The target is a bacterial CoA-binding domain protein.

Target sequence: MKNEKVVILGASDKSDRYSYKAMKMLEENGHEVILVHPTLESVEGKKVLHSLSDVKDSVDTLTMYVNPKISSTMKNEIVALRPKRVILNPGTENSELESVLKKAGISCEHACTLVLLTTDQF

Starting binder sequence: SDEDERFIERLIRRLEDEFRGRAPEIRLRSFVDHLRRGMRRRRGKRREQERLFRMVRDIMRDMYPQ

Backbone model:
Amino acid sequence: MKNEKVVILGASDKSDRYSYKAMKMLEENGHEVILVHPTLESVEGKKVLHSLSDVKDSVDTLTMYVNPKISSTMKNEIVALRPKRVILNPGTENSELESVLKKAGISCEHACTLVLLTTDQF
Amino acid sequence: SDEDERFIERLIRRLEDEFRGRAPEIRLRSFVDHLRRGMRRRRGKRREQERLFRMVRDIMRDMYPQ
Repeated sequence: MKNEKVVILGASDKSDRYSYKAMKMLEENGHEVILVHPTLESVEGKKVLHSLSDVKDSVDTLTMYVNPKISSTMKNEIVALRPKRVILNPGTENSELESVLKKAGISCEHACTLVLLTTDQF
Repeated sequence: SDEDERFIERLIRRLEDEFRGRAPEIRLRSFVDHLRRGMRRRRGKRREQERLFRMVRDIMRDMYPQ
């Protein structure tokens, strides 16, 4: 089992949100989770970074929980982050971002992070 | 066994039937493929397979309301 360093873009402190559920399940599976949201300060005592540019570690997976209107403004930051892969969760589809990632050599897939974790496919 | 595979495919068909025309086909295919693989790893554990089915179904209902 490989433990990953995972960035959640669109973190939430609301327990009914999928990005919150993903955070909990990723941690339960032994992954390191880095939370990013423009205004949220913390989740359960874990610090939330306000920009992808604040992420200093190498990143295995960036999992997207922001709508495409937001992610279209962040293409350069996502490429600069250089994650080994990007997961586009349901509702986050962005063909413009996919094209930019392909051009930059960054793997991108449409999947649900919770389903991948629950089915042991993450 | 054939019984295990038939059970898995009945759950898969229920998901496909509910979301055909509601979810984009590429997304439905992705959910189905991941669910089927997860259930095959759990052959003989029907309670766990049903739990996976319900979790995926509930996620999809939230994402693609009727």

All structures and binding effects described here are computed predictions, not measurements.

## Variant 1

Problem: What does the substitution I59→A, in helix 3 of the starting binder, do to binding?

Solution: It is expected to help, and this variant becomes the template for further substitutions. Isoleucine rests against target C112 and L114, whereas alanine only grazes target Y18, and binder D62 stops packing against that tyrosine. These contacts do not explain the gain.

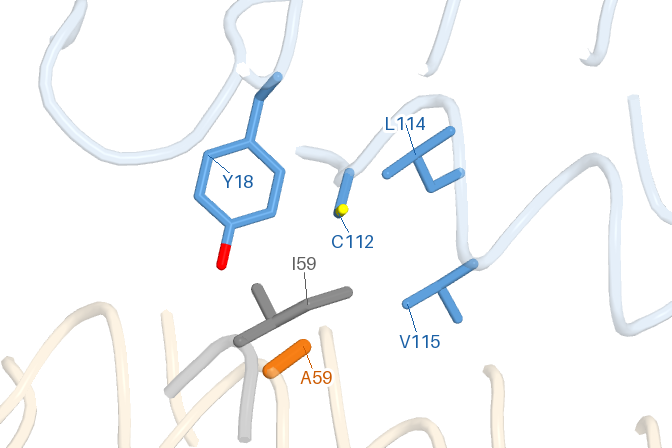
I59→A near target Y18, C112, L114 and V115, with the old side chain gray, the new one orange and target residues blue. These views use one predicted model apiece and draw its polar contacts as dashes; some don't hold up in repeat predictions, and the text doesn't count them.

## Variant 2

Problem: How does L52→S, also in helix 3, compare with the template?

Solution: It comes out far behind in the prediction. Leucine lies against target T118 and T119, and with serine the binder cannot be placed reliably. A small polar side chain probably cannot cover the threonines as leucine does. The template keeps L52.

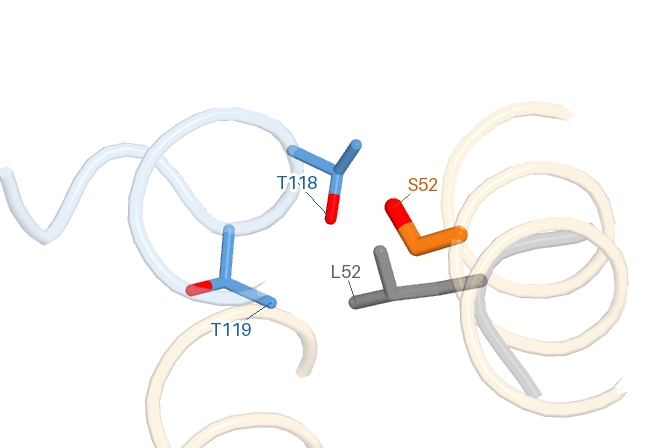
L52→S beside target T118 and T119.

## Variant 3

Problem: What follows from H34→R in helix 2?

Solution: It is predicted to weaken binding greatly, so H34 stays. Arginine retains histidine's contacts with target L116 and Q121 and adds a salt bridge to E109, but leaves A111. Elsewhere, packing on target H110, N89 and T119 is lost. The longer side chain may unsettle the wider fit.

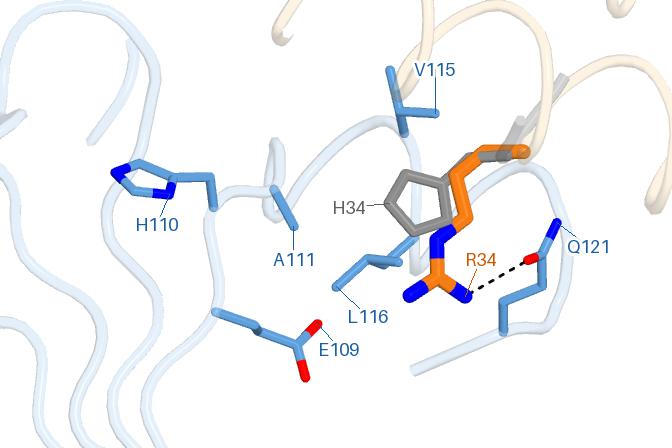
H34→R among target E109, A111, L116 and Q121.

## Variant 4

Problem: What is the effect of R42→Q in helix 2?

Solution: It is expected to hurt. Arginine forms a salt bridge with target D120, while neutral glutamine finds no lasting partner, and binder L52 slips off target T118 and T119. The charge pair may anchor this end of the interface. The template retains R42.

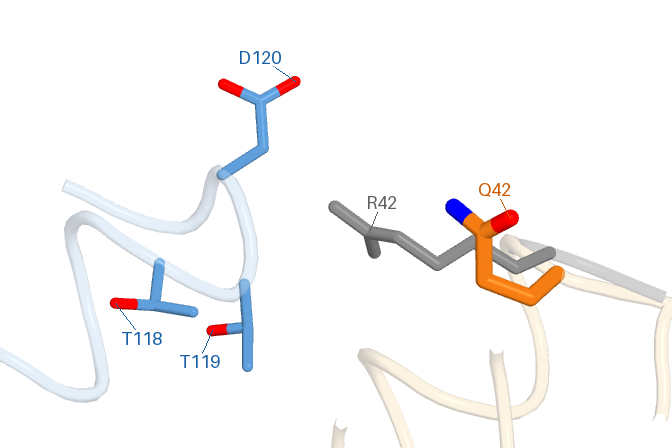
R42→Q near target T118, T119 and D120.

## Variant 5

Problem: How does the binder fare with R27→Y in helix 2?

Solution: It comes out ahead in the prediction and becomes the template. Tyrosine gives up arginine's salt bridge to target E93 and hydrogen bond to A111, but still bonds to the L88 and N89 backbone. Packing on target N89, P90, E93 and H110 now extends to L88 and A111, suggesting that a flat ring fills this site better.

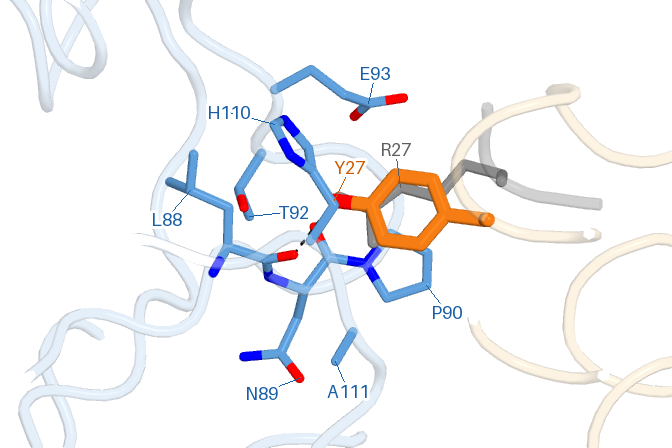
R27→Y among target L88, N89, P90, E93, H110 and A111.

## Variant 6

Problem: Where does R37→N, in helix 2, leave the design?

Solution: It is predicted to be neutral, and the template is unchanged. Both side chains touch target Q121 and hydrogen-bond to it, so the shorter amide apparently does the same job.

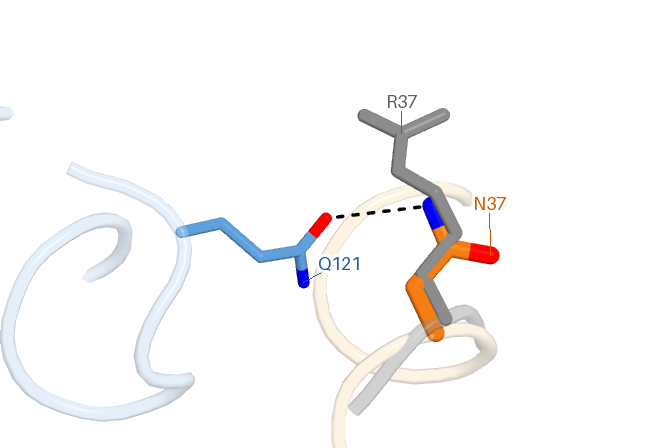
R37→N beside target Q121.

## Variant 7

Problem: What happens with Y27→I/R37→N/D62→T, spanning helices 2 and 3?

Solution: The combination is predicted to be strongly deleterious and is dropped. No dependable complex emerges. Losing the ring at binder position 27, or altering the hydrogen bond from binder D62 to target Y18, could be responsible. R37→N is neutral alone, but the other two cannot be separated.

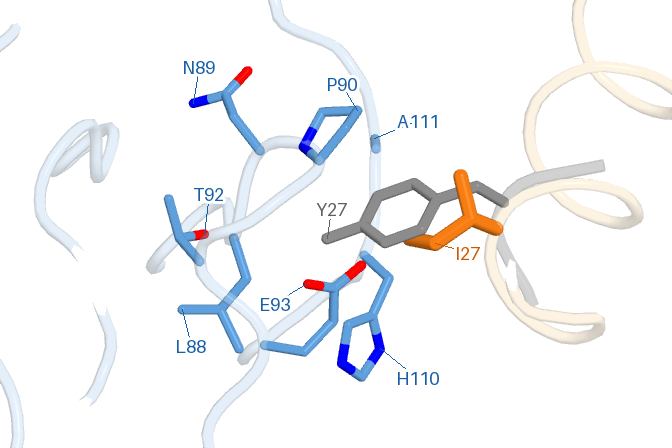
Y27→I among target L88, N89, P90, E93 and H110.

## Variant 8

Problem: How does Y27→R/L35→V/Y64→H, in helix 2 and the terminal loop, compare?

Solution: It falls far behind in the prediction and is set aside. Its placement on the target is uncertain. In the template, binder L35 and Y64 only brush target T119 and P90, respectively. Restoring arginine plausibly costs something, but earlier templates dock with it, so it is unlikely to be the whole explanation.

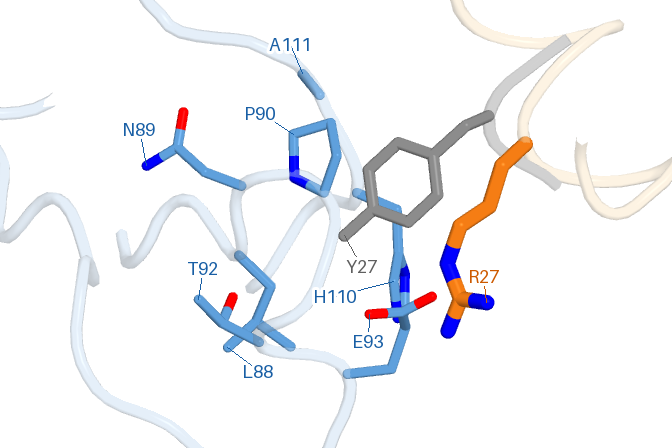
Y27→R laid onto the template's pose, near target L88, N89, P90, E93 and H110.

## Variant 9

Problem: What does F31→D/R37→E/A59→I, across helices 2 and 3, do?

Solution: It is predicted to strengthen binding, and all three substitutions enter the template. Aspartate keeps phenylalanine's contact with target V115 but not C112. Glutamate touches target Q121 without arginine's hydrogen bond. Isoleucine reaches target L114 and V115, where alanine makes no stable contact.

Binder H34 and R41 also gain contacts with target Q121, as does binder Y64 with target P90. Added hydrophobic packing may contribute, but alanine outranks isoleucine in variant 1, so context seems to matter and no single substitution earns the credit.

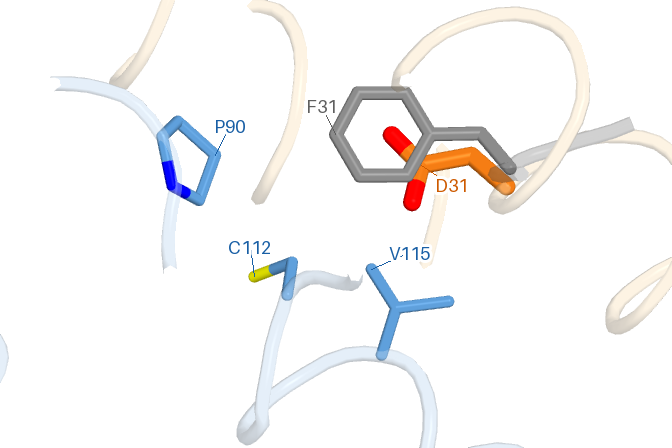
F31→D near target P90, C112 and V115.

## Variant 10

Problem: What is the effect of Y27→T in helix 2?

Solution: It is expected to hurt, so tyrosine stays. Of the broad target patch under the ring, threonine reaches only P90, and the salt bridge from binder R42 to target D120 also disappears. Threonine is probably too short to span the site.

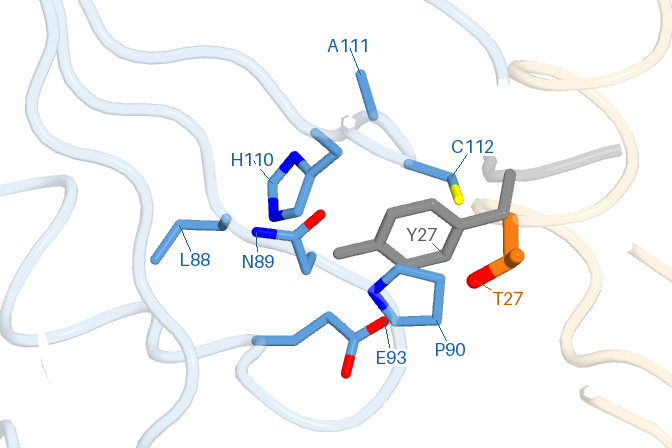
Y27→T among target L88, N89, P90, E93 and H110.

## Variant 11

Problem: How does the design respond to Y27→I/H34→Q/I59→Y in helices 2 and 3?

Solution: Binding is predicted to weaken sharply, and the template stands. The substitutions disturb the ring's site near target P90, the histidine's contacts with target L116 and Q121, and the packing on target L114 and V115. With no trustworthy structure, the loss cannot be apportioned.

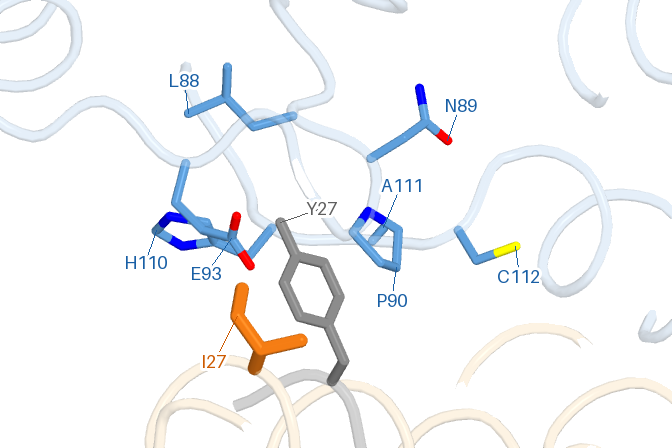
Y27→I near target L88, P90, H110, A111 and C112.

## Variant 12

Problem: What comes of V56→F in helix 3?

Solution: It is predicted to be highly deleterious and is not kept. Both residues touch target V115, but with phenylalanine binder I59 shifts from V115 to target T118, and binder H34 and R41 lose contacts with target Q121. Despite a new hydrogen bond from binder D31 to target C112, the extra bulk seems to disturb the fit.

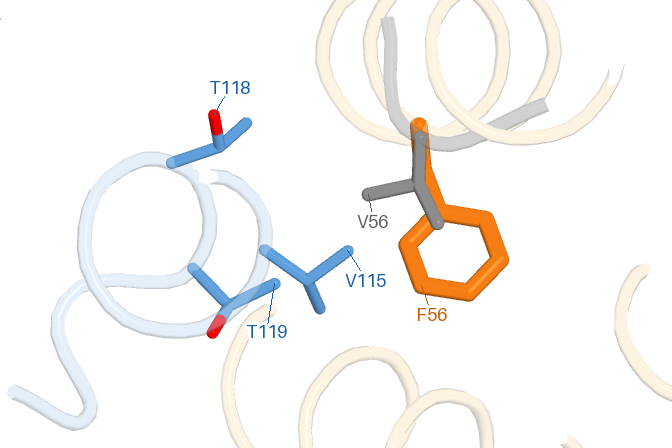
V56→F beside target V115, T118 and T119.

## Variant 13

Problem: Where does H34→S/V56→W/D62→I, in helices 2 and 3, rank?

Solution: It comes out far behind in the prediction and is discarded, with no credible bound arrangement. Serine shortens the side chain facing target L116 and Q121, tryptophan adds bulk at target V115, and isoleucine's side chain cannot hydrogen-bond to target Y18. Crowding would fit variant 12, though any of these could contribute.

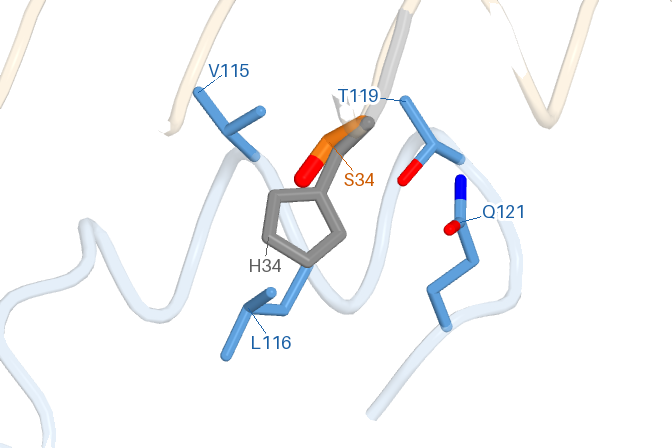
H34→S laid onto the template's pose, near target V115, L116, T119 and Q121.

## Variant 14

Problem: What does Y27→F do in helix 2?

Solution: It is predicted to be neutral, and the template keeps tyrosine. Phenylalanine loses the hydrogen bonds to the backbone of target L88 and N89 but preserves the packing. Together with the threonine result, this suggests that the ring matters more than the hydroxyl.

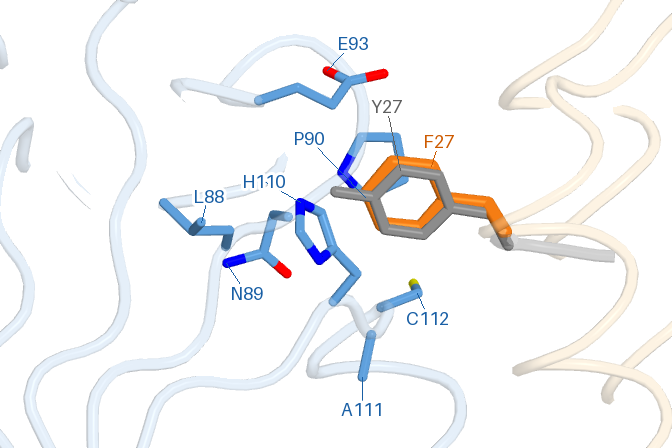
Y27→F among target L88, N89, P90, E93, H110 and A111.

## Variant 15

Problem: How does I26→A, in helix 2, affect binding?

Solution: It comes out about level in the prediction and is not adopted. Isoleucine leans on target H110, which alanine scarcely reaches, while binder D62 gains packing on target Y18. The isoleucine contact appears dispensable.

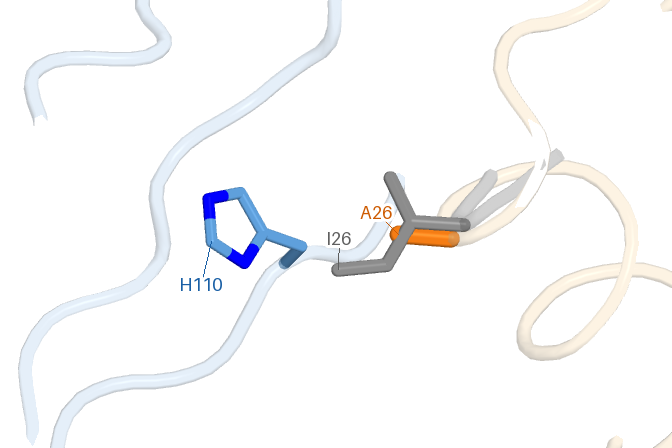
I26→A beside target H110.

## Variant 16

Problem: What follows from L52→F in helix 3?

Solution: It is expected to hurt badly, so leucine remains. Leucine sits against target T118 and T119, whereas the larger phenylalanine only skims them and D120. Since serine also fares poorly, the site probably depends on shape as well as hydrophobicity.

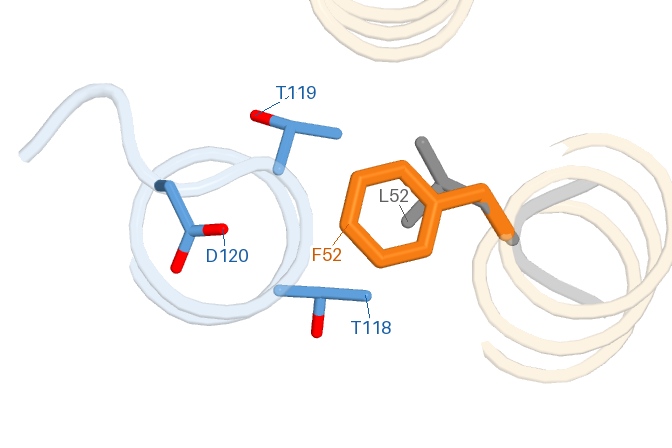
L52→F near target T118, T119 and D120.

## Variant 17

Problem: How does D31→H/L35→F/R41→E, all in helix 2, compare?

Solution: It is predicted to be roughly neutral, leaving the template in place. Histidine adds target C112 to the existing V115 contact, and phenylalanine, like leucine, hardly reaches target T119. Glutamate trades arginine's hydrogen bond to the target D120 backbone for one to Q121, and brings a like charge near D120. Binder V56 and I59 lose target V115. Gains and losses may cancel.

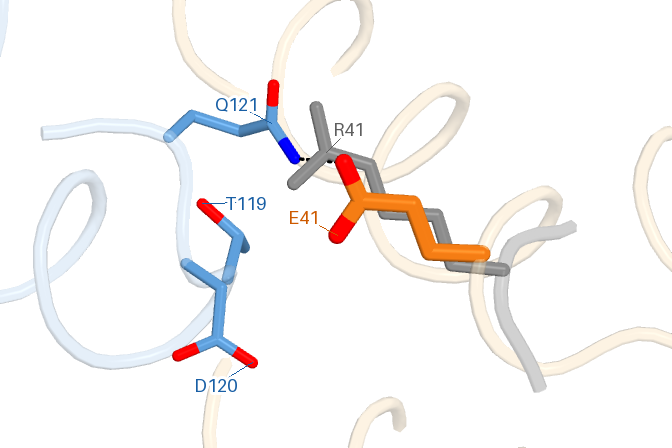
R41→E near target T119, D120 and Q121.

## What the target wants

The best design is variant 9, which comes out far ahead of the start in the prediction and has a confidently modelled interface. It carries R27→Y/F31→D/R37→E, with position 59 back at isoleucine.

Final binder sequence: SDEDERFIERLIRRLEDEFRGRAPEIYLRSDVDHLREGMRRRRGKRREQERLFRMVRDIMRDMYPQ

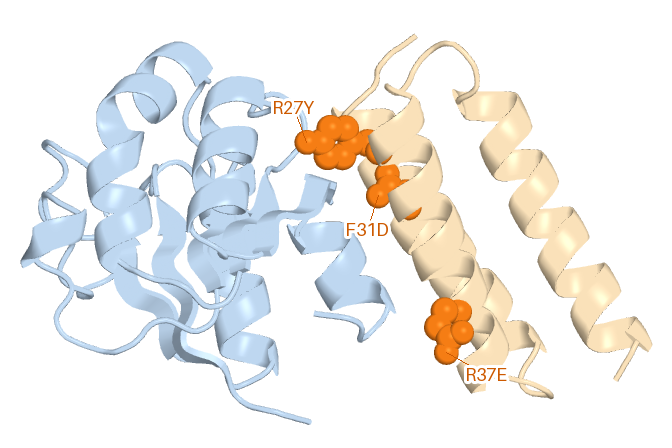
The final complex, with the target pale blue, the binder pale orange and side chains that differ from the start as orange spheres.

In binder helix 2, the predictions favor an aromatic ring at position 27, tyrosine or phenylalanine, against target L88 to P90, E93, H110 and A111. They also favor histidine at 34 beside target L116 and Q121, and arginine at 42 paired with target D120. In helix 3, they favor aliphatic residues of fitting size: leucine at 52 on target T118 and T119, and valine at 56 on target V115.

Binder positions 26 and 37 look tolerant, the preference at 59 seems to depend on context, and 31, 41 and 62 are never tested alone. The predictions argue against threonine at 27, arginine at 34, loss of the charge at 42, serine at 52, and aromatic bulk at 52 or 56.